Client: Which surface of the target, an MPN domain-containing protein from Novosphingobium, does my nanobody cover?

Target: MVLFLTGEGLFLAEDTHVGTRQSTCELPLRRTVRRAFDLDARRLVLAHNHPSGDPTPSADDIQSTRTFRQVMAALEFNLDDHFVVARGGIFSMSDNGLI

Starting nanobody: QVQLVESGGALVQPGGSLRLSCAASGFNPITLFERWYRQAPGKEREWVAGIMSDGSFISYEDSVEGRFTISRDDARNTVYLQMNSLKPEDTAVYYCTKLVRSYDTGEDGEYWGQGTQVTVSS

The two are predicted to dock like this:
Amino acid sequence: MVLFLTGEGLFLAEDTHVGTRQSTCELPLRRTVRRAFDLDARRLVLAHNHPSGDPTPSADDIQSTRTFRQVMAALEFNLDDHFVVARGGIFSMSDNGLI
Amino acid sequence: QVQLVESGGALVQPGGSLRLSCAASGFNPITLFERWYRQAPGKEREWVAGIMSDGSFISYEDSVEGRFTISRDDARNTVYLQMNSLKPEDTAVYYCTKLVRSYDTGEDGEYWGQGTQVTVSS
Repeated sequence: MVLFLTGEGLFLAEDTHVGTRQSTCELPLRRTVRRAFDLDARRLVLAHNHPSGDPTPSADDIQSTRTFRQVMAALEFNLDDHFVVARGGIFSMSDNGLI
Repeated sequence: QVQLVESGGALVQPGGSLRLSCAASGFNPITLFERWYRQAPGKEREWVAGIMSDGSFISYEDSVEGRFTISRDDARNTVYLQMNSLKPEDTAVYYCTKLVRSYDTGEDGEYWGQGTQVTVSS
């Protein structure tokens, strides 16, 4: 899931990966950048599920998120957070200092 | 080289207790968090518990919550899993993992131990 926001944090749009299993490495970077420009978004929030129940991110999750943030920052978008959602809880990568 | 060594696995009766340990050797990385996983024969590996290196986030799989406790000893660079009220369904090989960060490359890495066998037999 990708949440697109204004600079003030107001909701613009939400994109989900219909029919695609979300994995630790699969962030649709080019499509997301296009959507962010089309919407005139300023801030983004990411979220994905772990079917295992483990709410902690993988090394691949963190690396992909850091790469995504670097690209977004270079294009003057801000990645506010990436949440991992699982039965074991919800993990904020920003609140835990991972991004 | 980084090595993780689990210990404490044994054969116990239902209702018994075990304490697993995971010691790290050869480490010079920054530890971000640690987890316990388990795998029964013919089943997929499943998450059991996780802890942030500073102890600020602790989480358990539902079926073990209230029975298992994850903890750390920073001075010994060791993570523990205290397992109480053990059931036959807890029978598995238990693995510890560490996620670490290398500031040299900026990459995060996961390390896994070889596992320790826990058998709960009625």

Consultant: It covers the target's loop from Gly53 to Ser58, the following helix through Arg66, and a strand with flanking loops from Gly88 to Leu98. Numbering runs sequentially along each chain, without an antibody scheme. All structures and verdicts on binding here are computed, not measured. Mutations are always in the binder, and the partners they touch are in the target.

Client: In CDR1, Ile30 has no steady contact and Phe33 rests on target Thr56 and Pro57; CDR2's Met52 meets Phe91 and Asn96. Do p.Ile30Arg, p.Phe33Lys and p.Met52Asn leave affinity intact?

Consultant: No, predicted affinity drops, so the start remains the incumbent, our best so far. No reliable pose emerges, but polar replacements may suit these largely nonpolar contacts poorly.

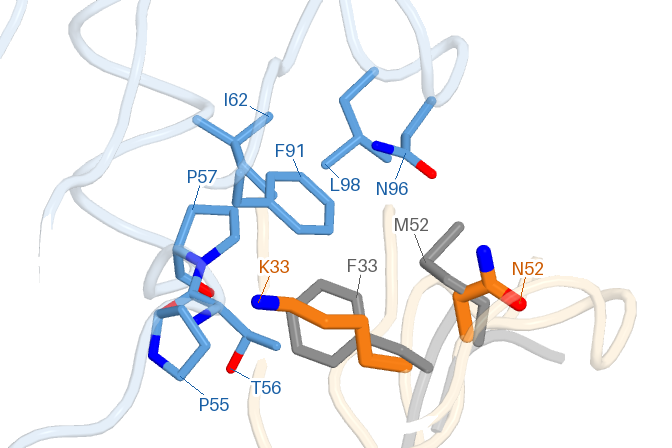
p.Phe33Lys and p.Met52Asn on the earlier pose near target Pro57 and Phe91, with old side chains gray, new ones orange and target residues blue. Each close-up shows one of several predicted models, with close polar atoms joined by dashes; some don't hold up in repeat predictions, and the text doesn't count them.

Client: CDR2's Phe57 covers target Pro55, Thr56 and Phe91. CDR3's Arg101 hydrogen-bonds to Leu98's backbone, near the similarly charged Arg66. Do p.Phe57Ile and p.Arg101Met, with p.Met52Thr, give better affinity?

Consultant: No, poorer predicted affinity. The placement is uncertain, though methionine cannot donate arginine's side-chain hydrogen bonds.

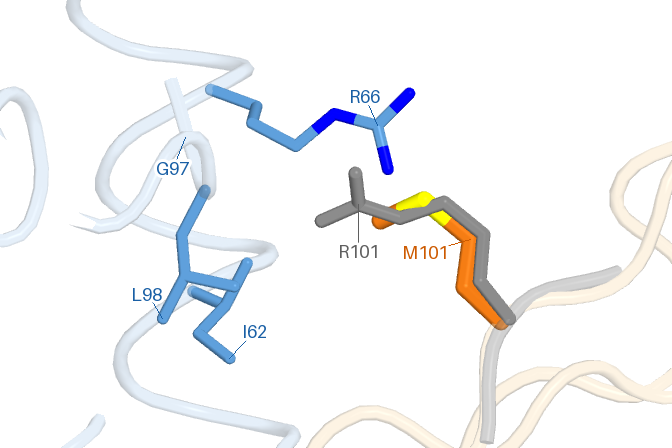
p.Arg101Met on the earlier pose, near target Arg66 and Leu98.

Client: CDR1's Leu32 leans on target Leu98, and CDR2's Ser56 grazes Asn96. True or false: p.Leu32Ala and p.Ser56Phe, with p.Phe57Trp, change binding very little.

Consultant: False; modelled binding deteriorates. Without a trustworthy pose, lost packing and crowding are only possibilities.

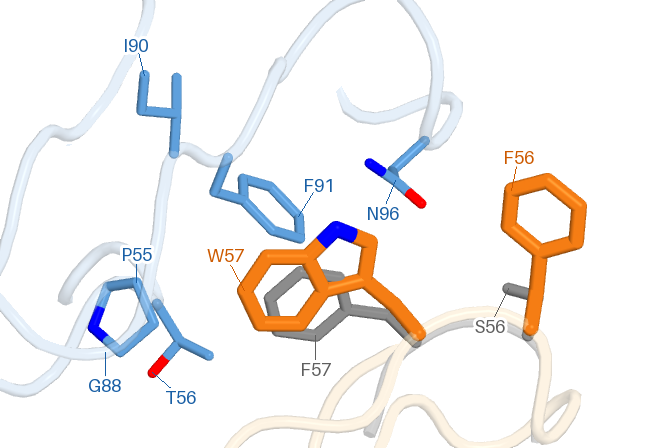
p.Phe57Trp and p.Ser56Phe near target Pro55, Phe91 and Asn96.

Client: Binder Phe33 sits on target Thr56 and Pro57, while CDR3's Gly109 brushes Ala59. Do p.Phe33Ile and p.Gly109Tyr tighten or loosen the complex?

Consultant: They tighten the modelled complex greatly, making this variant the incumbent. Both new residues keep the old partners, so contacts alone don't explain it. Branched isoleucine may fit the loop better than a ring, but neither mutation is isolated.

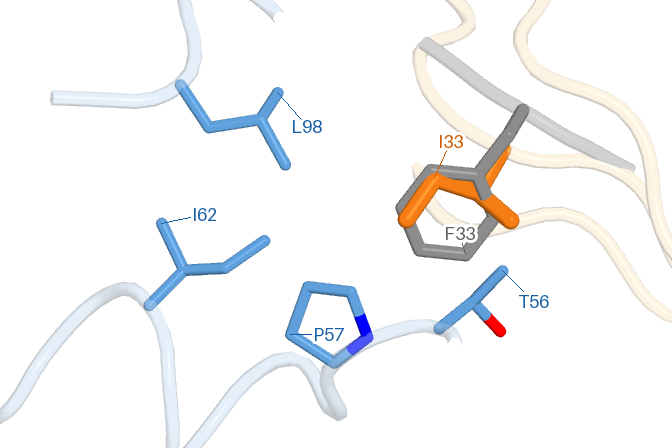
p.Phe33Ile beside target Thr56 and Pro57.

Client: CDR1's Arg35 forms a salt bridge with target Asp54 and hydrogen-bonds to Thr56 and Pro57's backbone; binder Arg101 lies near Arg66. Do p.Arg35Ile and p.Arg101Asp make the binder stick better?

Consultant: No, predicted binding is far worse, with no dependable pose. Isoleucine cannot supply arginine's polar network, which probably contributes.

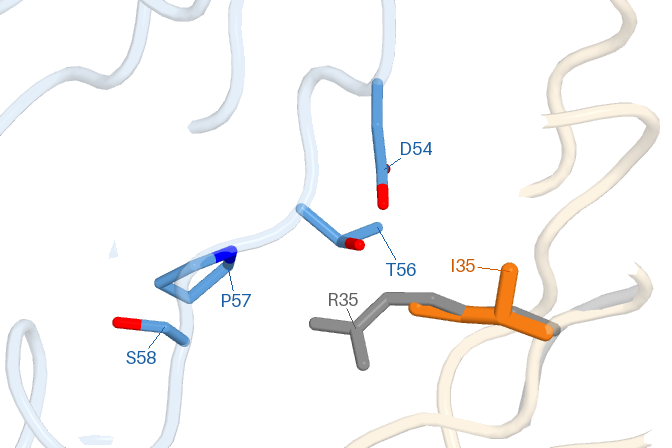
p.Arg35Ile on the earlier pose, near target Asp54, Thr56 and Pro57.

Client: CDR3's Leu99 contacts target Ser58, Ala59 and Ile62, whereas binder Ile30 has no regular partner. Is p.Leu99Val with p.Ile30Arg an improvement?

Consultant: Yes, a predicted improvement, and both carry forward. Val99 touches only Ala59, and Arg30 nothing steadily. However, binder Asp108 gains packing against Ile62 and a backbone hydrogen bond to Gln63, and binder Ser59 bonds to Gly88's backbone. Perhaps the smaller valine lets its neighbours settle closer.

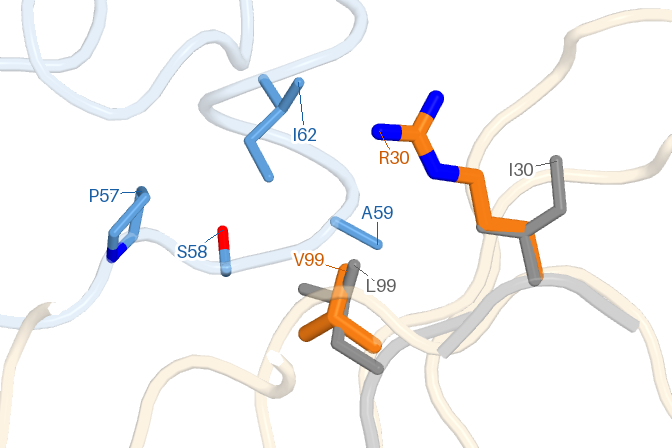
p.Leu99Val and p.Ile30Arg, with target Ser58, Ala59 and Ile62.

Client: CDR2's Ser59 touches target Pro55 and bonds to Gly88; binder Arg101 lies against Arg66 and bonds to Leu98. Do p.Ser59Lys and p.Arg101Glu preserve affinity?

Consultant: No, computed affinity falls. Glu101 forms a salt bridge with Arg66 and Lys59 still touches Pro55, but both old hydrogen bonds disappear, as does binder Gly106's bond to Arg66. Those losses may outweigh the charge pairing.

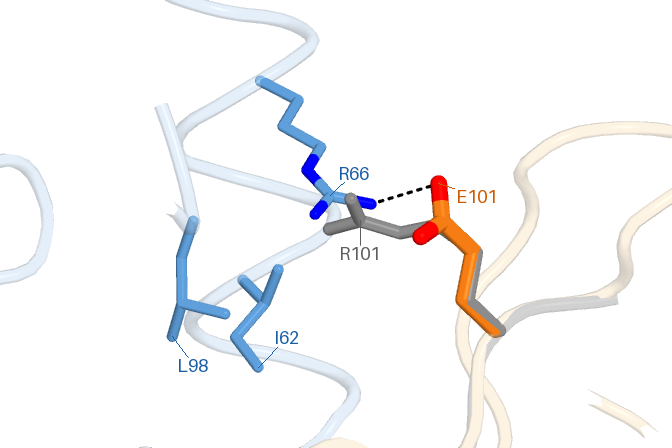
p.Arg101Glu near target Arg66 and Leu98.

Client: CDR1's Pro29 has no stable contact, binder Met52 meets target Phe91 and Asn96, and binder Tyr109 skims Ala59. Do p.Pro29Ser, p.Met52Ser and p.Tyr109Leu give better affinity than the incumbent has?

Consultant: Yes, better predicted affinity, and all three are kept. Ser52 only grazes Asn96, Leu109 skims Ala59, and Ser29 stays free. Binder Arg30 gains a hydrogen bond to Gly97's backbone, and framework Trp47 one to Asp54, so the benefit may be indirect.

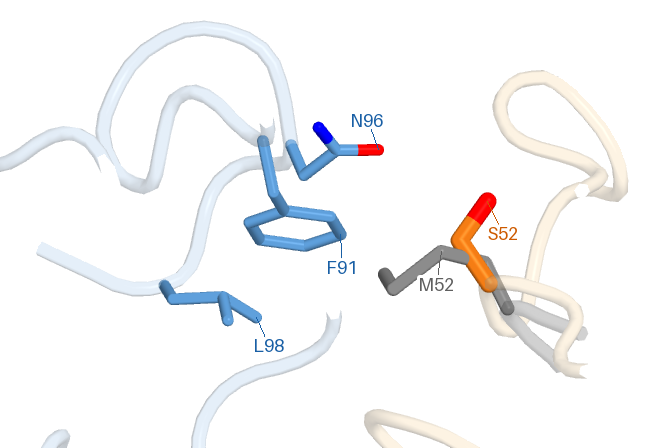
p.Met52Ser near target Phe91 and Asn96.

Client: Binder Ser52 brushes target Asn96, and Arg101 retains its Leu98 bond. True or false: p.Ser52Gly with p.Arg101Asp hardly changes binding.

Consultant: False; predicted binding weakens. Gly52 still brushes Asn96 and Asp101 pairs with Arg66, but the bond to Leu98 goes, along with binder Gly106's bond and Asp108's packing. An acid here seems to unsettle CDR3.

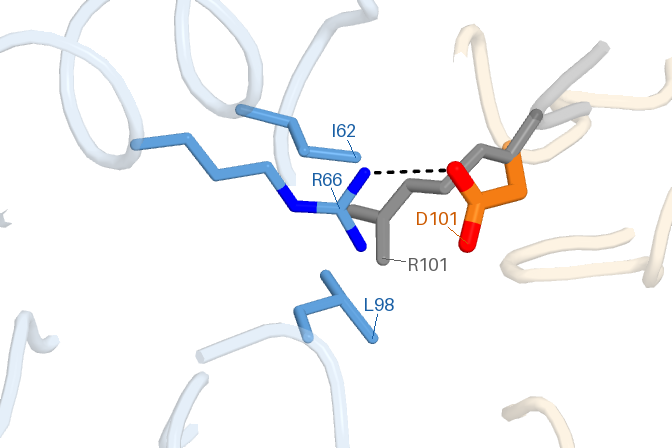
p.Arg101Asp near target Ile62, Arg66 and Leu98.

Client: Binder Leu32, Ser59 and Val99 contact target Leu98, Gly88 and Ala59, respectively. Do p.Leu32Thr, p.Ser59Thr and p.Val99Pro tighten or loosen the complex?

Consultant: They loosen it greatly in the model. No convincing pose shows why, though proline could distort the base of CDR3.

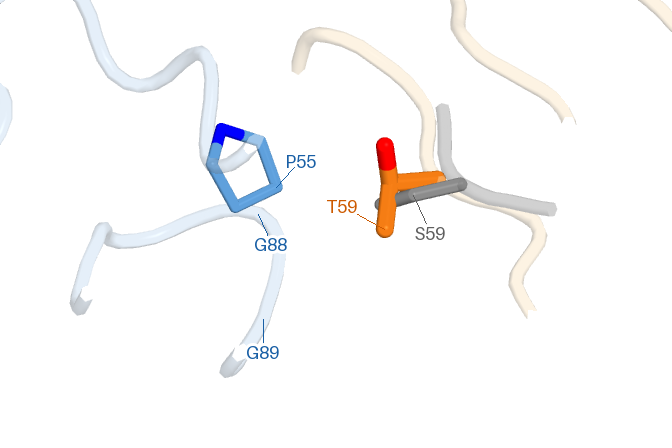
p.Ser59Thr near target Pro55 and Gly88.

Client: CDR3's Asp108 touches target Ala59 and Ile62, bonds to Gln63 and forms a salt bridge with Arg66; binder Ser56 grazes Asn96. Do p.Asp108Val and p.Ser56Glu help the binder stick?

Consultant: No, computed binding is much worse. Glu56 has no steady partner. Val108 keeps the packing and backbone bond but loses the salt bridge, and hydrogen bonds from binder Arg30, Arg101 and Gly106 vanish. Packing apparently cannot replace that charge.

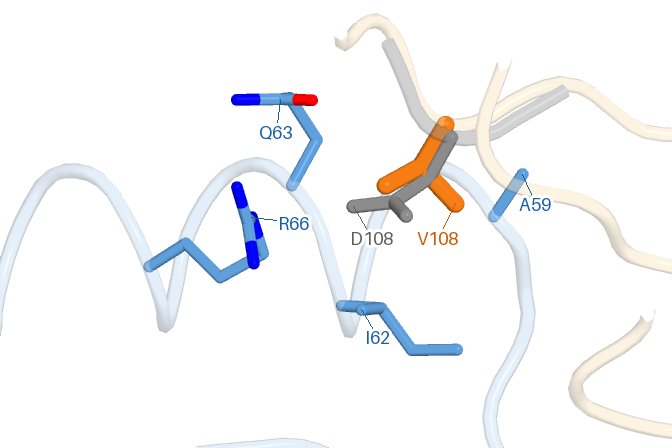
p.Asp108Val beside target Ala59, Ile62, Gln63 and Arg66.

Client: Binder Ile33 nestles against target Thr56, Pro57 and Phe91, and CDR3's Gly106 bonds through its backbone to Arg66. Is p.Ile33Tyr with p.Gly106Glu an improvement?

Consultant: No, a large predicted step backward. Tyr33 trades Phe91 for Ile62 and bonds to Pro57's backbone, while Glu106 adds a salt bridge to Arg66. Binder Ser59 loses its Gly88 bond, suggesting that the ring may disturb the neighbouring fit.

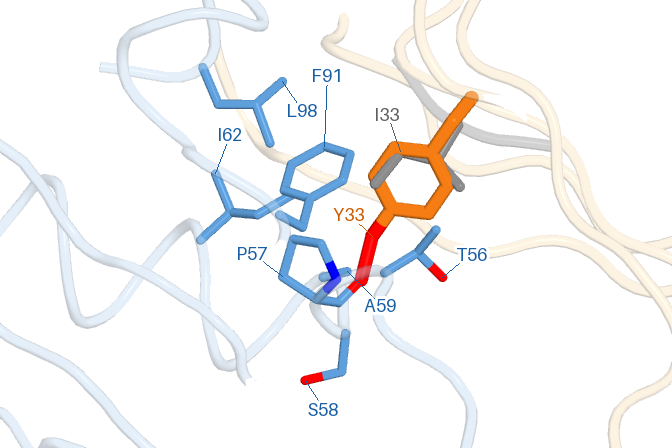
p.Ile33Tyr near target Pro57, Ile62 and Phe91.

Client: Binder Ile33 and Arg35 both grip target Thr56 and Pro57, with Arg35 also holding Asp54. Does affinity survive p.Ile33Leu and p.Arg35Asp intact?

Consultant: No, expected affinity drops. Leu33 keeps isoleucine's partners and Asp35 still bonds to Thr56, but its negative charge now faces Asp54. Repulsion is a likely cost.

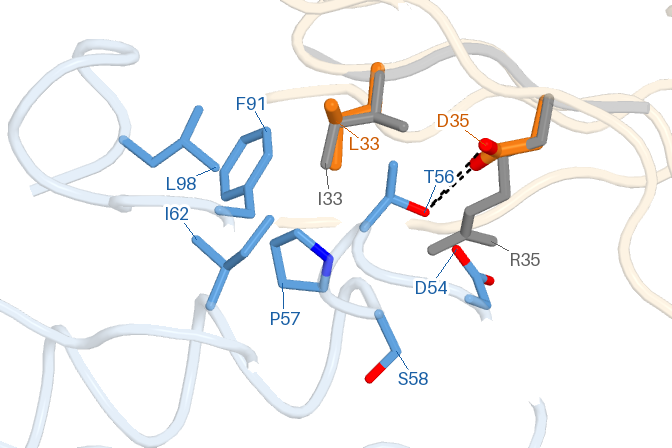
p.Ile33Leu and p.Arg35Asp near target Asp54, Thr56 and Pro57.

Client: Binder Arg35 holds that same loop, and Ser59 bonds to target Gly88. Do p.Arg35Val and p.Ser59Leu raise affinity?

Consultant: No, predicted affinity is far poorer. The pose is unresolved, but neither new side chain can hydrogen-bond, which plausibly removes both anchors.

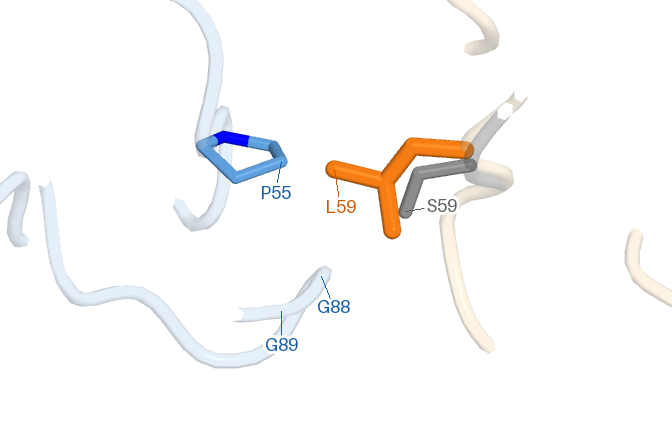
p.Ser59Leu on the earlier pose, near target Pro55 and Gly88.

Client: Binder Leu32 rests on target Leu98, and Ser56 skims Asn96. True or false: p.Leu32Asp and p.Ser56Leu make little difference.

Consultant: False; modelled binding deteriorates sharply. The pose shifts, Asp32 has no lasting contact, and Leu56 meets target Asp38. Hydrogen bonds to Pro57, Gly88 and Gln63 are lost. A charge probably suits the nonpolar Leu98 poorly.

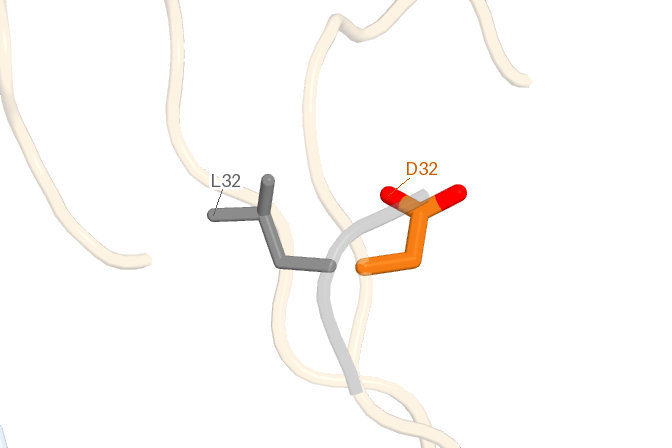
p.Leu32Asp with the old binder laid onto the new pose and no target residue close enough to draw.

Client: Binder Arg35 and Asp108 pair with target Asp54 and Arg66. Do p.Arg35Ser and p.Asp108Leu make the complex tighter or looser?

Consultant: Far looser, by prediction. No credible placement emerges, possibly because both salt bridges become impossible.

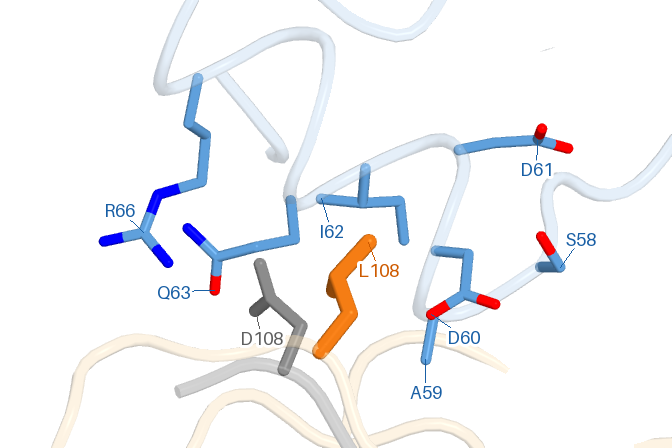
p.Asp108Leu on the earlier pose, near target Ala59, Gln63 and Arg66.

Client: With binder Leu32 on target Leu98 and Arg35 on the Asp54 loop, do p.Leu32Phe and p.Arg35Tyr make it stick better?

Consultant: No, predicted binding is much worse, and the geometry is uncertain. Tyrosine lacks the positive charge, and either ring might crowd the interface.

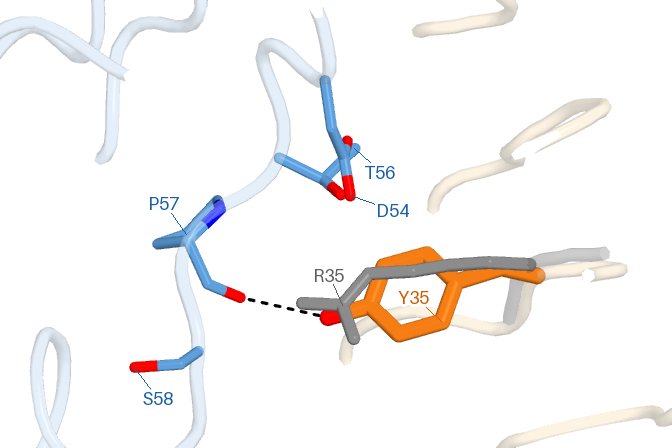
p.Arg35Tyr near target Asp54 and Thr56.

Client: Binder Ile33 covers target Thr56, Pro57 and Phe91, and Val99 touches Ala59. Do p.Ile33Tyr and p.Val99Leu improve on the incumbent?

Consultant: No, they are a major predicted setback. Tyr33 adds a bond to Pro57's backbone and Leu99 reaches Ile62, but binder Ser59 and Asp108 lose their bonds to Gly88 and Gln63. Extra bulk may hold the edges apart.

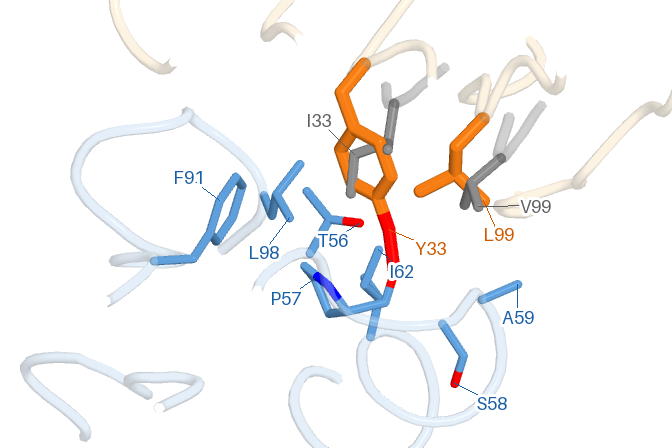
p.Ile33Tyr and p.Val99Leu near target Pro57, Ala59 and Ile62.

Client: Binder Ile33 has those same partners, and Leu109 grazes target Ala59. Do p.Ile33His and p.Leu109Val leave affinity intact?

Consultant: No, computed affinity declines. Val109 still grazes Ala59, while His33 bonds to Pro57's backbone but loses Phe91. Binder Ser59 and Glu110 lose their bonds to the target's backbone. Again, a ring may fit less well.

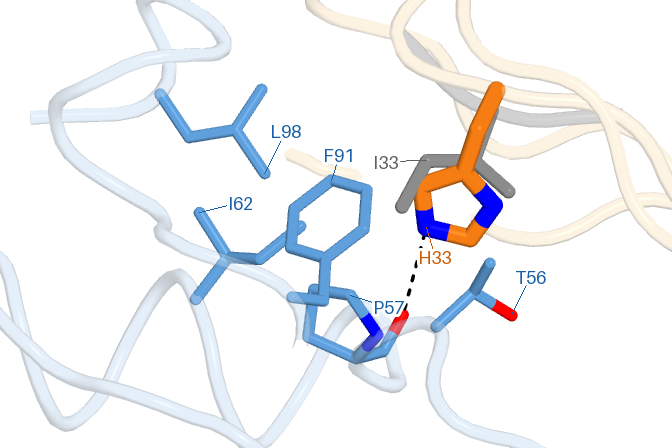
p.Ile33His near target Thr56, Pro57 and Phe91.

Client: Which variant is best overall?

Consultant: The one carrying p.Pro29Ser, p.Ile30Arg, p.Phe33Ile, p.Met52Ser, p.Leu99Val and p.Gly109Leu. It is predicted to bind far better than the start, with a confidently modelled interface.

Its sequence: QVQLVESGGALVQPGGSLRLSCAASGFNSRTLIERWYRQAPGKEREWVAGISSDGSFISYEDSVEGRFTISRDDARNTVYLQMNSLKPEDTAVYYCTKVVRSYDTGEDLEYWGQGTQVTVSS

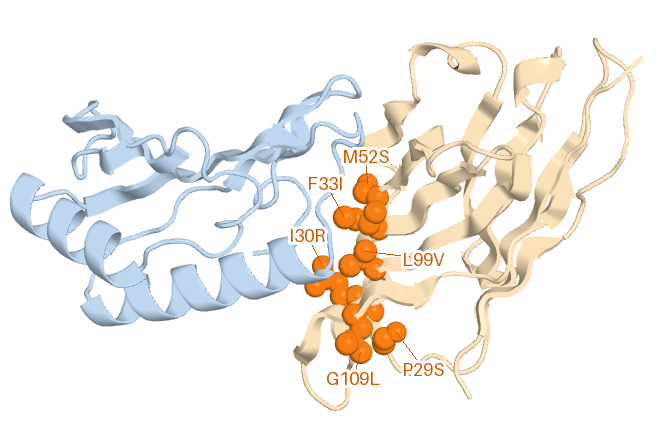
The final complex, with the target pale blue, the binder pale orange and side chains that differ from the start as orange spheres.

Client: What does this target want from a binder?

Consultant: The predictions favor two charged anchors: binder Arg35 against target Asp54, supported by hydrogen bonds from framework Tyr37 and Trp47, and binder Asp108 against target Arg66. Around them they favor nonpolar packing, with binder Ile33 on Thr56, Pro57 and Phe91, Val99 on Ala59, Leu32 on Leu98, and Phe57 on Pro55, Ile90 and Phe91. They also favor hydrogen bonds to the target's backbone from the binder's small Ser59 and long Arg101, despite the like charge beside the latter.

They disfavor replacing either anchor, rings at binder position 33, and acids at 32 or 101. Because mutations come in groups, these preferences are inferences. Throughout, a new salt bridge or hydrogen bond is best weighed against the contacts lost elsewhere.